# Antibody variants against a Photorhabdus luminescens protein

The most distinctive residue of this site is an exposed leucine near the start of a helix, with acidic side chains close by on either side. It belongs to a protein from Photorhabdus luminescens subsp. laumondii TTO1, encoded in genome segment 8/17, and the binder is an antibody Fv. All structures and outcomes here are computer predictions, with binding judged from the modelled interface and never measured.

Target sequence: MPTQSDIFTAIKNRILMMKDIEEEEITPESYFISLKFDSLDYVEIQVFVLETYGIMLKAELFSDHSISTLDELTNYVKSKL

Starting Fv: VH: QVQLQESGPGLVKPSETLSLTCTVSGFSVSTGFWHWVRQAPGKGLEWLGVILNDKFTNYNTPFTSRLTISVDTSKNQFSLKLSSVTAADTAVYYCARIDSDDPPHWGQGTLVTVSS VL: EIVLTQSPDFQSVTPKEKVTITCRASQSVYEALHWYQQKPDQSPKLLIKHASTLMSGIPSRFSGSGSGTDFTLTINSLEAEDAATYYCQQSILFPPTFGQGTKLEIK

Numbering is sequential along each chain, and antibody residues are labelled heavy or light. Each trial makes one edit to the template, meaning the best design so far, and is compared with it.

## The heavy chain around target Leu40

Trial 1 changes heavy serine 100 to histidine in CDR-H3, where the serine hydrogen bonds to target Asp38. Predicted affinity rises, and the edit enters the template. The histidine keeps that bond, adds hydrogen bonds to target Asp41 and Glu44, and rests against Leu40 and Asp41. Its ring probably suits this spot because it offers both hydrogen bond donors for the carboxylates and a flat face for the leucine.

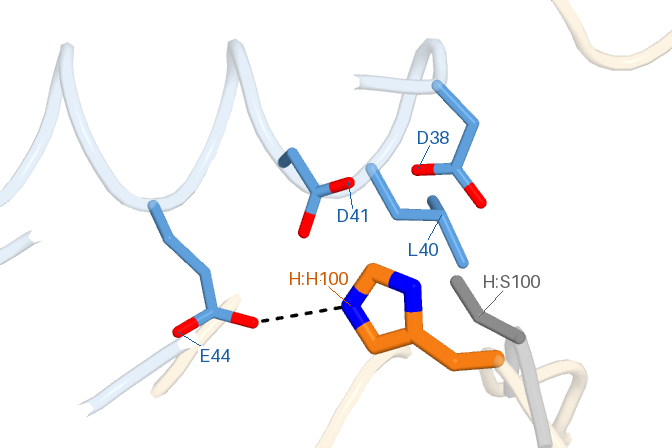
Heavy serine 100 to histidine, with the old side chain in gray, the new one in orange, and target Asp38, Leu40, Asp41 and Glu44 in blue. The close-ups each come from a single predicted structure, whose polar contacts are dashed; the text goes by what most predictions agree on, which may be fewer bonds.

Trial 2 takes heavy histidine 35 to tryptophan, at a CDR-H1 position that only grazes target Leu40. The edit is predicted to be damaging and is dropped. Tryptophan finds no lasting contact with the target, and heavy His100 loses its bond to target Glu44. The larger ring may disturb the neighbouring loop.

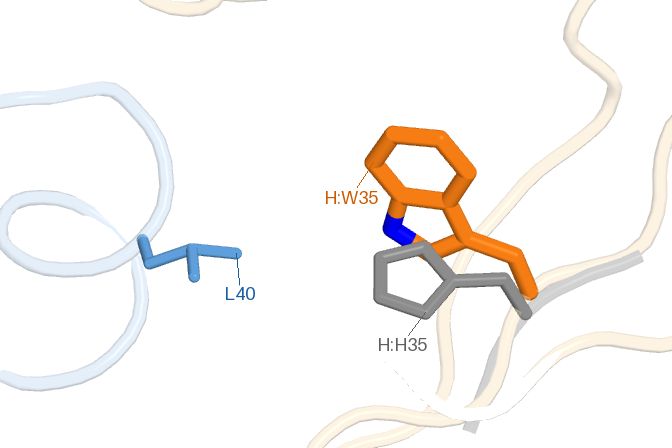
Heavy histidine 35 to tryptophan, beside target Leu40.

In trial 3 the edit is heavy histidine 100 to methionine, replacing the ring that touches target Leu40 and bonds to Asp38, Asp41 and Glu44. Predicted affinity falls sharply, so histidine stays. The complex cannot be modelled with confidence, which leaves no new contacts to read. Methionine cannot donate side-chain hydrogen bonds, so a reasonable inference is that hydrophobic bulk alone does not satisfy this acidic patch.

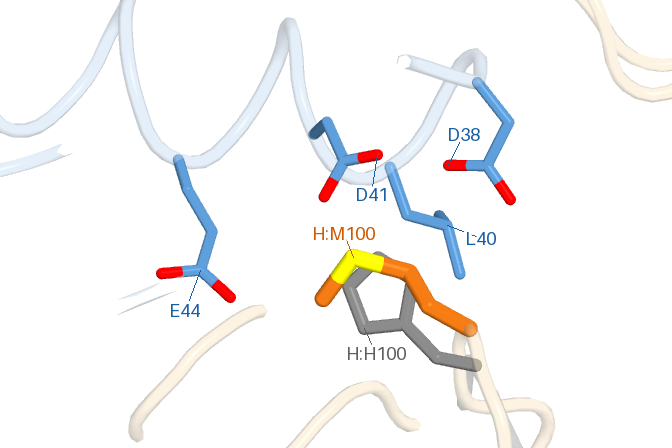
Heavy histidine 100 to methionine, with target Asp38, Leu40, Asp41 and Glu44.

## The light chain along target Ile33 to Ser39

Trial 4 changes light isoleucine 92 to asparagine in CDR-L3. The isoleucine lies against target Ile33, and its backbone hydrogen bonds to the backbone of target Ser39. Predicted affinity is lower, and the template is unchanged. Asparagine only brushes target Ile33, Phe37, Asp38, Ser39 and Tyr42, suggesting that loose polar contacts are a poor exchange for hydrophobic packing.

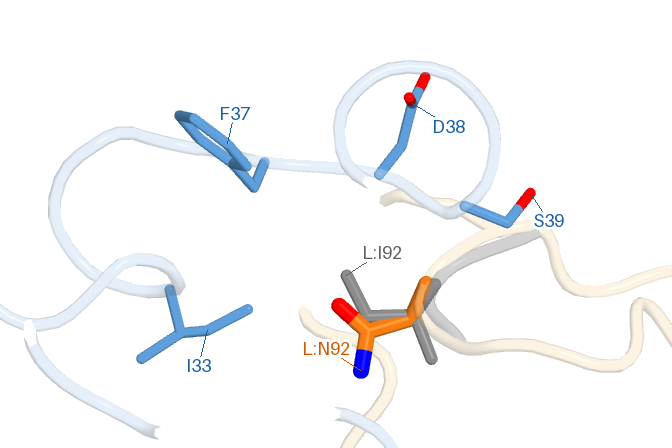
Light isoleucine 92 to asparagine, with target Ile33, Phe37, Asp38 and Ser39.

Trial 5 takes light alanine 32 to asparagine in CDR-L1, where the alanine has no consistent contact with the target. This is predicted to be advantageous and is carried forward. The asparagine just reaches target Asp38. A longer polar side chain may complement this loop, although so faint a contact does not fully explain the gain.

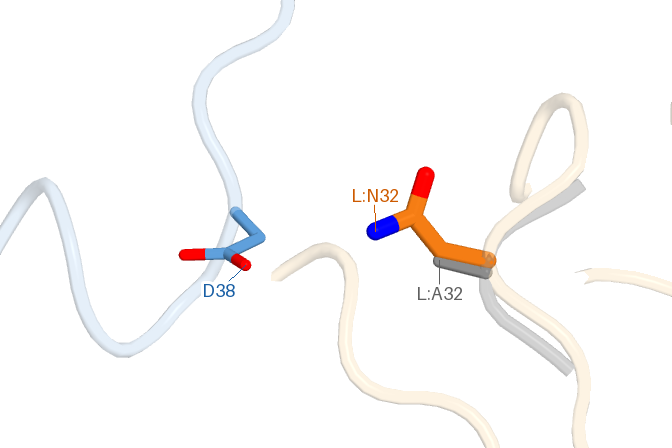
Light alanine 32 to asparagine, near target Asp38.

## CDR-H3 and CDR-L3

Trial 6 changes heavy aspartate 101 to leucine. In the current template this CDR-H3 aspartate has no regular partner on the target. Predicted affinity falls, and the aspartate is kept. Leucine settles against target Met18, Lys19 and Asp20, heavy His100 gains packing, and light Glu31 forms a salt bridge with target Lys36. However, heavy Phe33 loses target Glu44, and heavy Leu52 loses target Val43 and Glu44. Those losses, or the missing charge, may outweigh the gains.

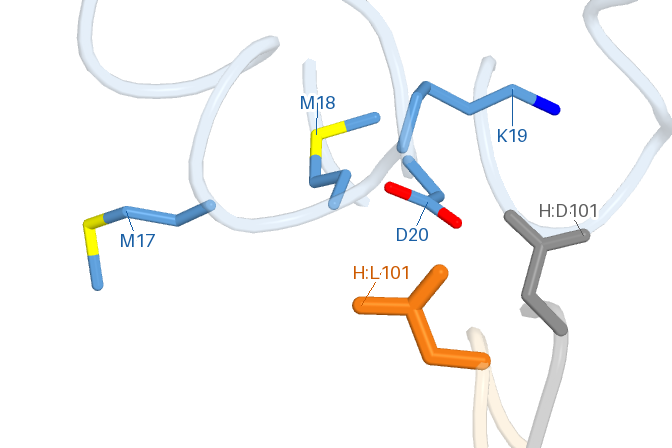
Heavy aspartate 101 to leucine, with the old binder laid onto the new pose beside target Met17, Met18, Lys19 and Asp20.

Trial 7 takes light proline 96 to tryptophan in CDR-L3, where the proline skims target Ser39. Predicted affinity is about the same, and proline remains. Tryptophan hydrogen bonds to target Ser39 and leans on Leu40, and further contacts appear elsewhere. Meanwhile heavy Leu52 parts from target Glu44 and Val47, and heavy Phe56 from target Leu50, so gains and losses plausibly cancel.

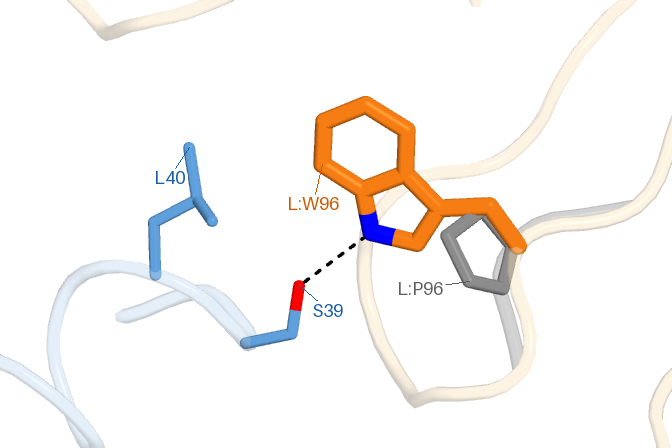
Light proline 96 to tryptophan, with the old binder laid onto the new pose beside target Ser39 and Leu40.

Trial 8 changes light isoleucine 92 to aspartate, at the position that meets target Ile33 and pairs with the backbone of Ser39. The edit is predicted to be strongly damaging and is discarded. The backbone bond survives, but the Ile33 packing goes, as does a hydrogen bond from heavy Thr61 to target Glu60. Placing a negative charge near target Asp38 probably adds to the cost of losing a hydrophobic contact.

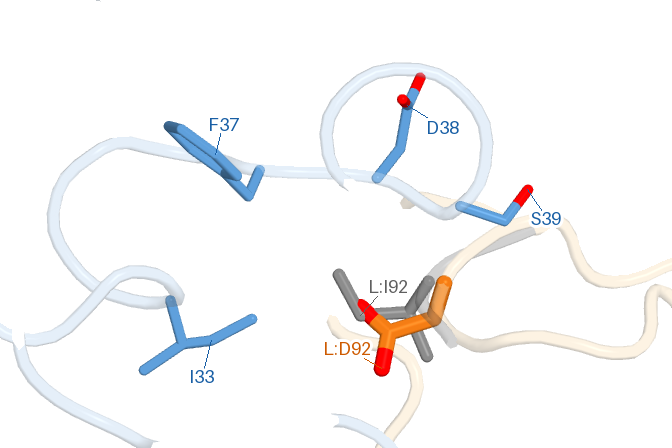
Light isoleucine 92 to aspartate, with target Ile33, Phe37, Asp38 and Ser39.

Trial 9 repeats light isoleucine 92 to asparagine, now with light Asn32 present and the isoleucine making the same contacts as before. Again predicted affinity falls, and isoleucine stays. This time asparagine holds the backbone bond to target Ser39, pointing to the lost Ile33 packing as the likely cost. The neutral amide does less harm than aspartate, which fits an extra penalty for charge.

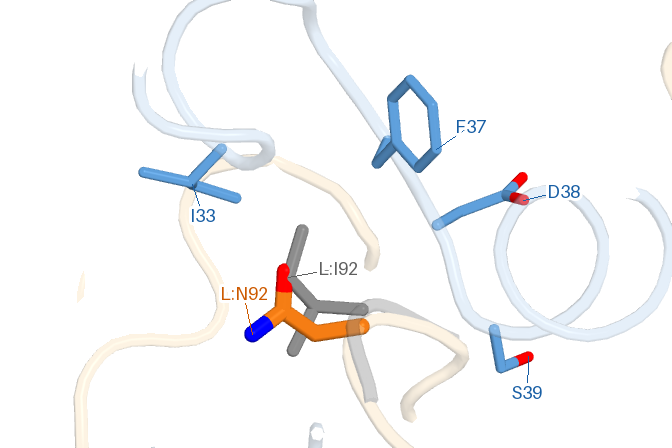
Light isoleucine 92 to asparagine, shown against target Ile33, Phe37, Asp38 and Ser39.

## The edges at target Glu51, Ile33 and Tyr42

Trial 10 takes heavy lysine 55 to histidine in CDR-H2, where the lysine forms a salt bridge with target Glu51. The edit is predicted to be tolerated, with no clear gain, so lysine remains. Histidine hydrogen bonds to the same glutamate, and either polar partner appears adequate.

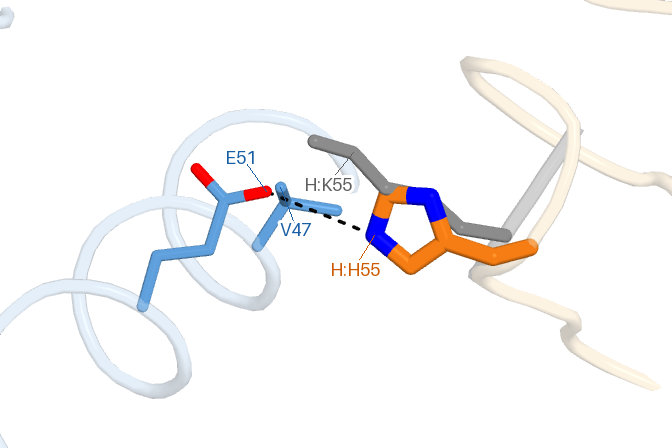
Heavy lysine 55 to histidine, with target Val47 and Glu51.

Trial 11 changes light tyrosine 30 to valine, replacing a CDR-L1 ring that rests on target Ile33. Predicted affinity holds level, and the template keeps tyrosine. Valine also reaches Ile33, and light Gln27 gains a hydrogen bond to target His65. A small hydrophobic surface seems to be enough here.

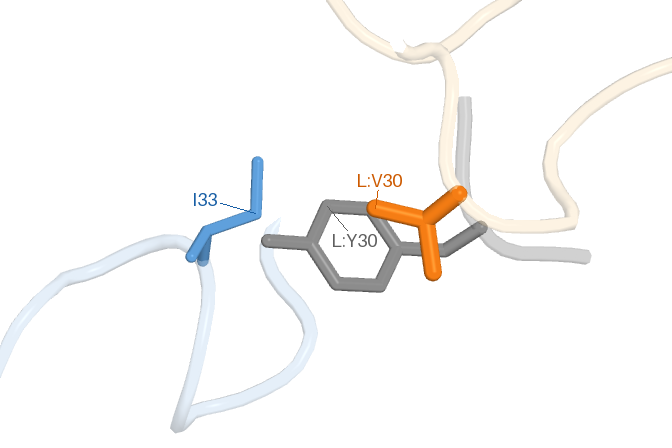
Light tyrosine 30 to valine, beside target Ile33.

In trial 12 the edit is light leucine 93 to serine in CDR-L3, where the leucine sits against target Tyr42. Predicted affinity is much higher, and this variant becomes the template. The serine itself only grazes target Ser39, but the antibody shifts on the target. Heavy His35 now presses on target Leu40, and heavy Lys55 lies along target Val47 and Glu51. In exchange, heavy Phe33 gives up target Glu44, and heavy Leu52 gives up target Val43 and Glu44. The benefit is probably indirect, with the smaller side chain letting the Fv settle into a more favorable position.

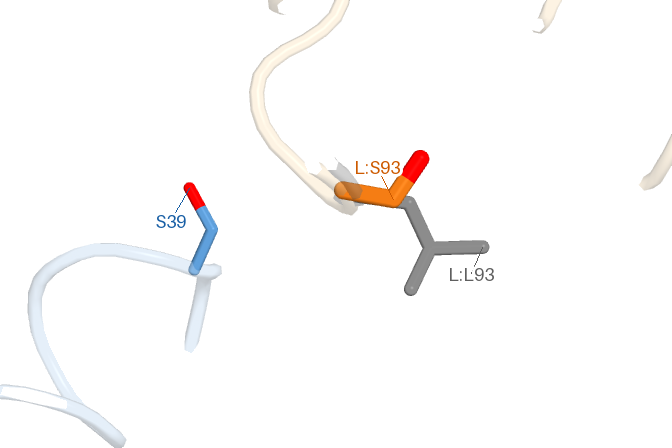
Light leucine 93 to serine, with the old binder laid onto the new pose beside target Ser39.

## The heavy chain from target Met18 to Glu51

Trial 13 takes heavy isoleucine 98 to tryptophan, at a CDR-H3 position in glancing contact with target Leu40. Predicted affinity falls steeply, and the edit is dropped. Tryptophan engages Leu40 no more closely. Heavy His100 gains a bond to target Glu44, but heavy Asp101 loses its backbone bond to target Met18, and light Lys49 loses its salt bridge with target Asp20. The added bulk likely pushes this side of the interface out of register.

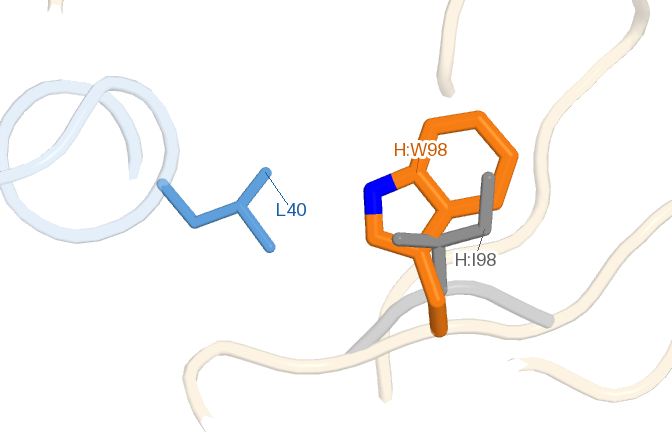
Heavy isoleucine 98 to tryptophan, near target Leu40.

Trial 14 changes heavy aspartate 101 to threonine. In the shifted pose, the aspartate pairs backbone to backbone with target Met18 and forms a salt bridge with Lys19. It also lies against target Lys19 and Asp20 and bonds to the Asp20 backbone, despite their like charges. Predicted affinity is lower with threonine, so aspartate stays. The new residue only brushes target Met17 and Met18, while heavy Leu52 loses target Val47 and light Lys49 loses target Asp20. The carboxylate appears to help anchor this target loop.

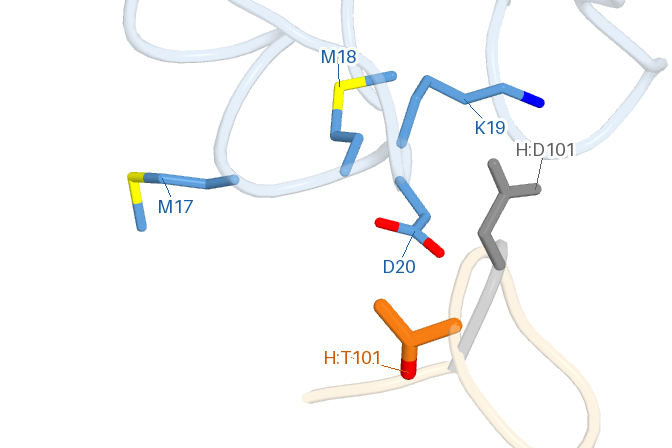
Heavy aspartate 101 to threonine, with target Met17, Met18, Lys19 and Asp20.

Trial 15 takes heavy aspartate 101 to serine, starting from the same contacts with target Met18, Lys19 and Asp20. This too is predicted to be damaging and is not kept. Serine hydrogen bonds to the Met18 backbone, but the Lys19 salt bridge is gone, and heavy Leu52 and light Lys49 lose the same partners as with threonine. Leucine, threonine and serine all fall short, which suggests that the charge matters.

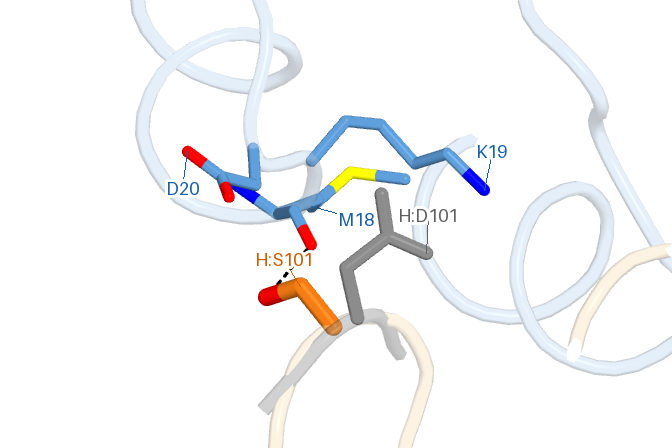
Heavy aspartate 101 to serine, with target Met18, Lys19 and Asp20.

Trial 16 changes heavy phenylalanine 56 to tyrosine in CDR-H2, where the ring rests on target Val43. Predicted affinity falls, and phenylalanine is retained. Tyrosine instead lies against target Val47 and Glu51 and hydrogen bonds to the glutamate. Heavy Lys55 loses its packing on those same residues, and heavy Asp101 loses its bond to target Met18, though heavy His100 gains one to target Glu44. The hydroxyl may draw the ring into space that the lysine already uses.

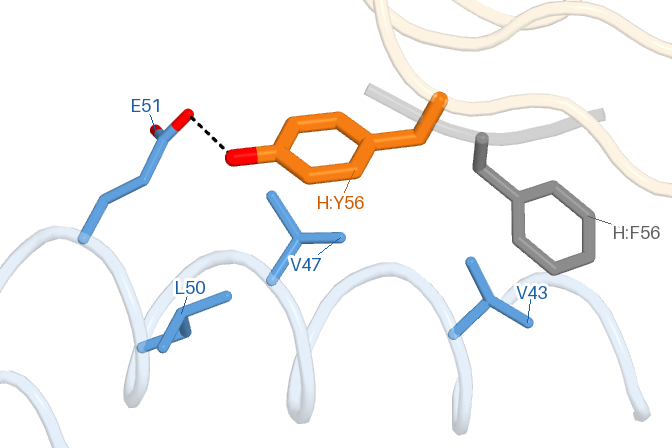
Heavy phenylalanine 56 to tyrosine, with target Val43, Val47, Leu50 and Glu51.

## The whole interface

The best design overall is the variant from trial 12, combining heavy serine 100 to histidine, light alanine 32 to asparagine and light leucine 93 to serine. Its predicted affinity is much higher than that of the starting Fv, and its interface is modelled with confidence.

Its sequence: VH: QVQLQESGPGLVKPSETLSLTCTVSGFSVSTGFWHWVRQAPGKGLEWLGVILNDKFTNYNTPFTSRLTISVDTSKNQFSLKLSSVTAADTAVYYCARIDHDDPPHWGQGTLVTVSS VL: EIVLTQSPDFQSVTPKEKVTITCRASQSVYENLHWYQQKPDQSPKLLIKHASTLMSGIPSRFSGSGSGTDFTLTINSLEAEDAATYYCQQSISFPPTFGQGTKLEIK

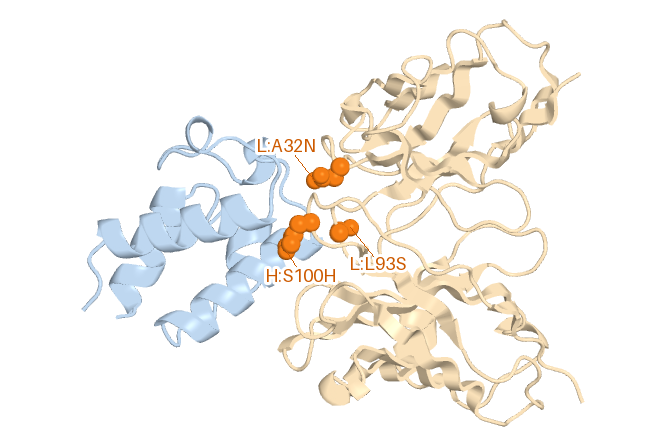
The whole final complex, with the target in pale blue, the binder in pale orange and side chains that differ from the start as orange spheres.

At the centre of this site, the predictions favor a ring that can both pack and donate hydrogen bonds. Heavy His100 fills that role, touching target Met18, Leu40 and Glu44 and bonding to Asp41. Around it, hydrophobic and aromatic side chains cover target Leu40, Val43 and Val47: heavy Phe33, His35, Leu52 and Phe56, together with light Phe94. Light Ser91 holds target Ser39 through backbone hydrogen bonds.

At the rim, they favor complementary polar groups. Heavy 101 does best as aspartate facing target Lys19, and heavy 55 accepts lysine or histidine opposite target Glu51. In the best design, light Lys49 pairs with target Asp20, light Glu31 pairs with target Lys36, and light Asn32 bonds to the backbone of target Phe37. Light 93 favors a small serine over leucine. Hydrophobic residues at light 30 and 92 suit target Ile33, although both positions are tested only before the pose shifts.

The predictions argue against tryptophan at heavy 35 or 98, methionine at heavy 100, tyrosine at heavy 56, a neutral residue at heavy 101, and a polar or especially an acidic one at light 92. Extra contacts at an edited position are worth having only when they outweigh what the rest of the modelled interface gives up.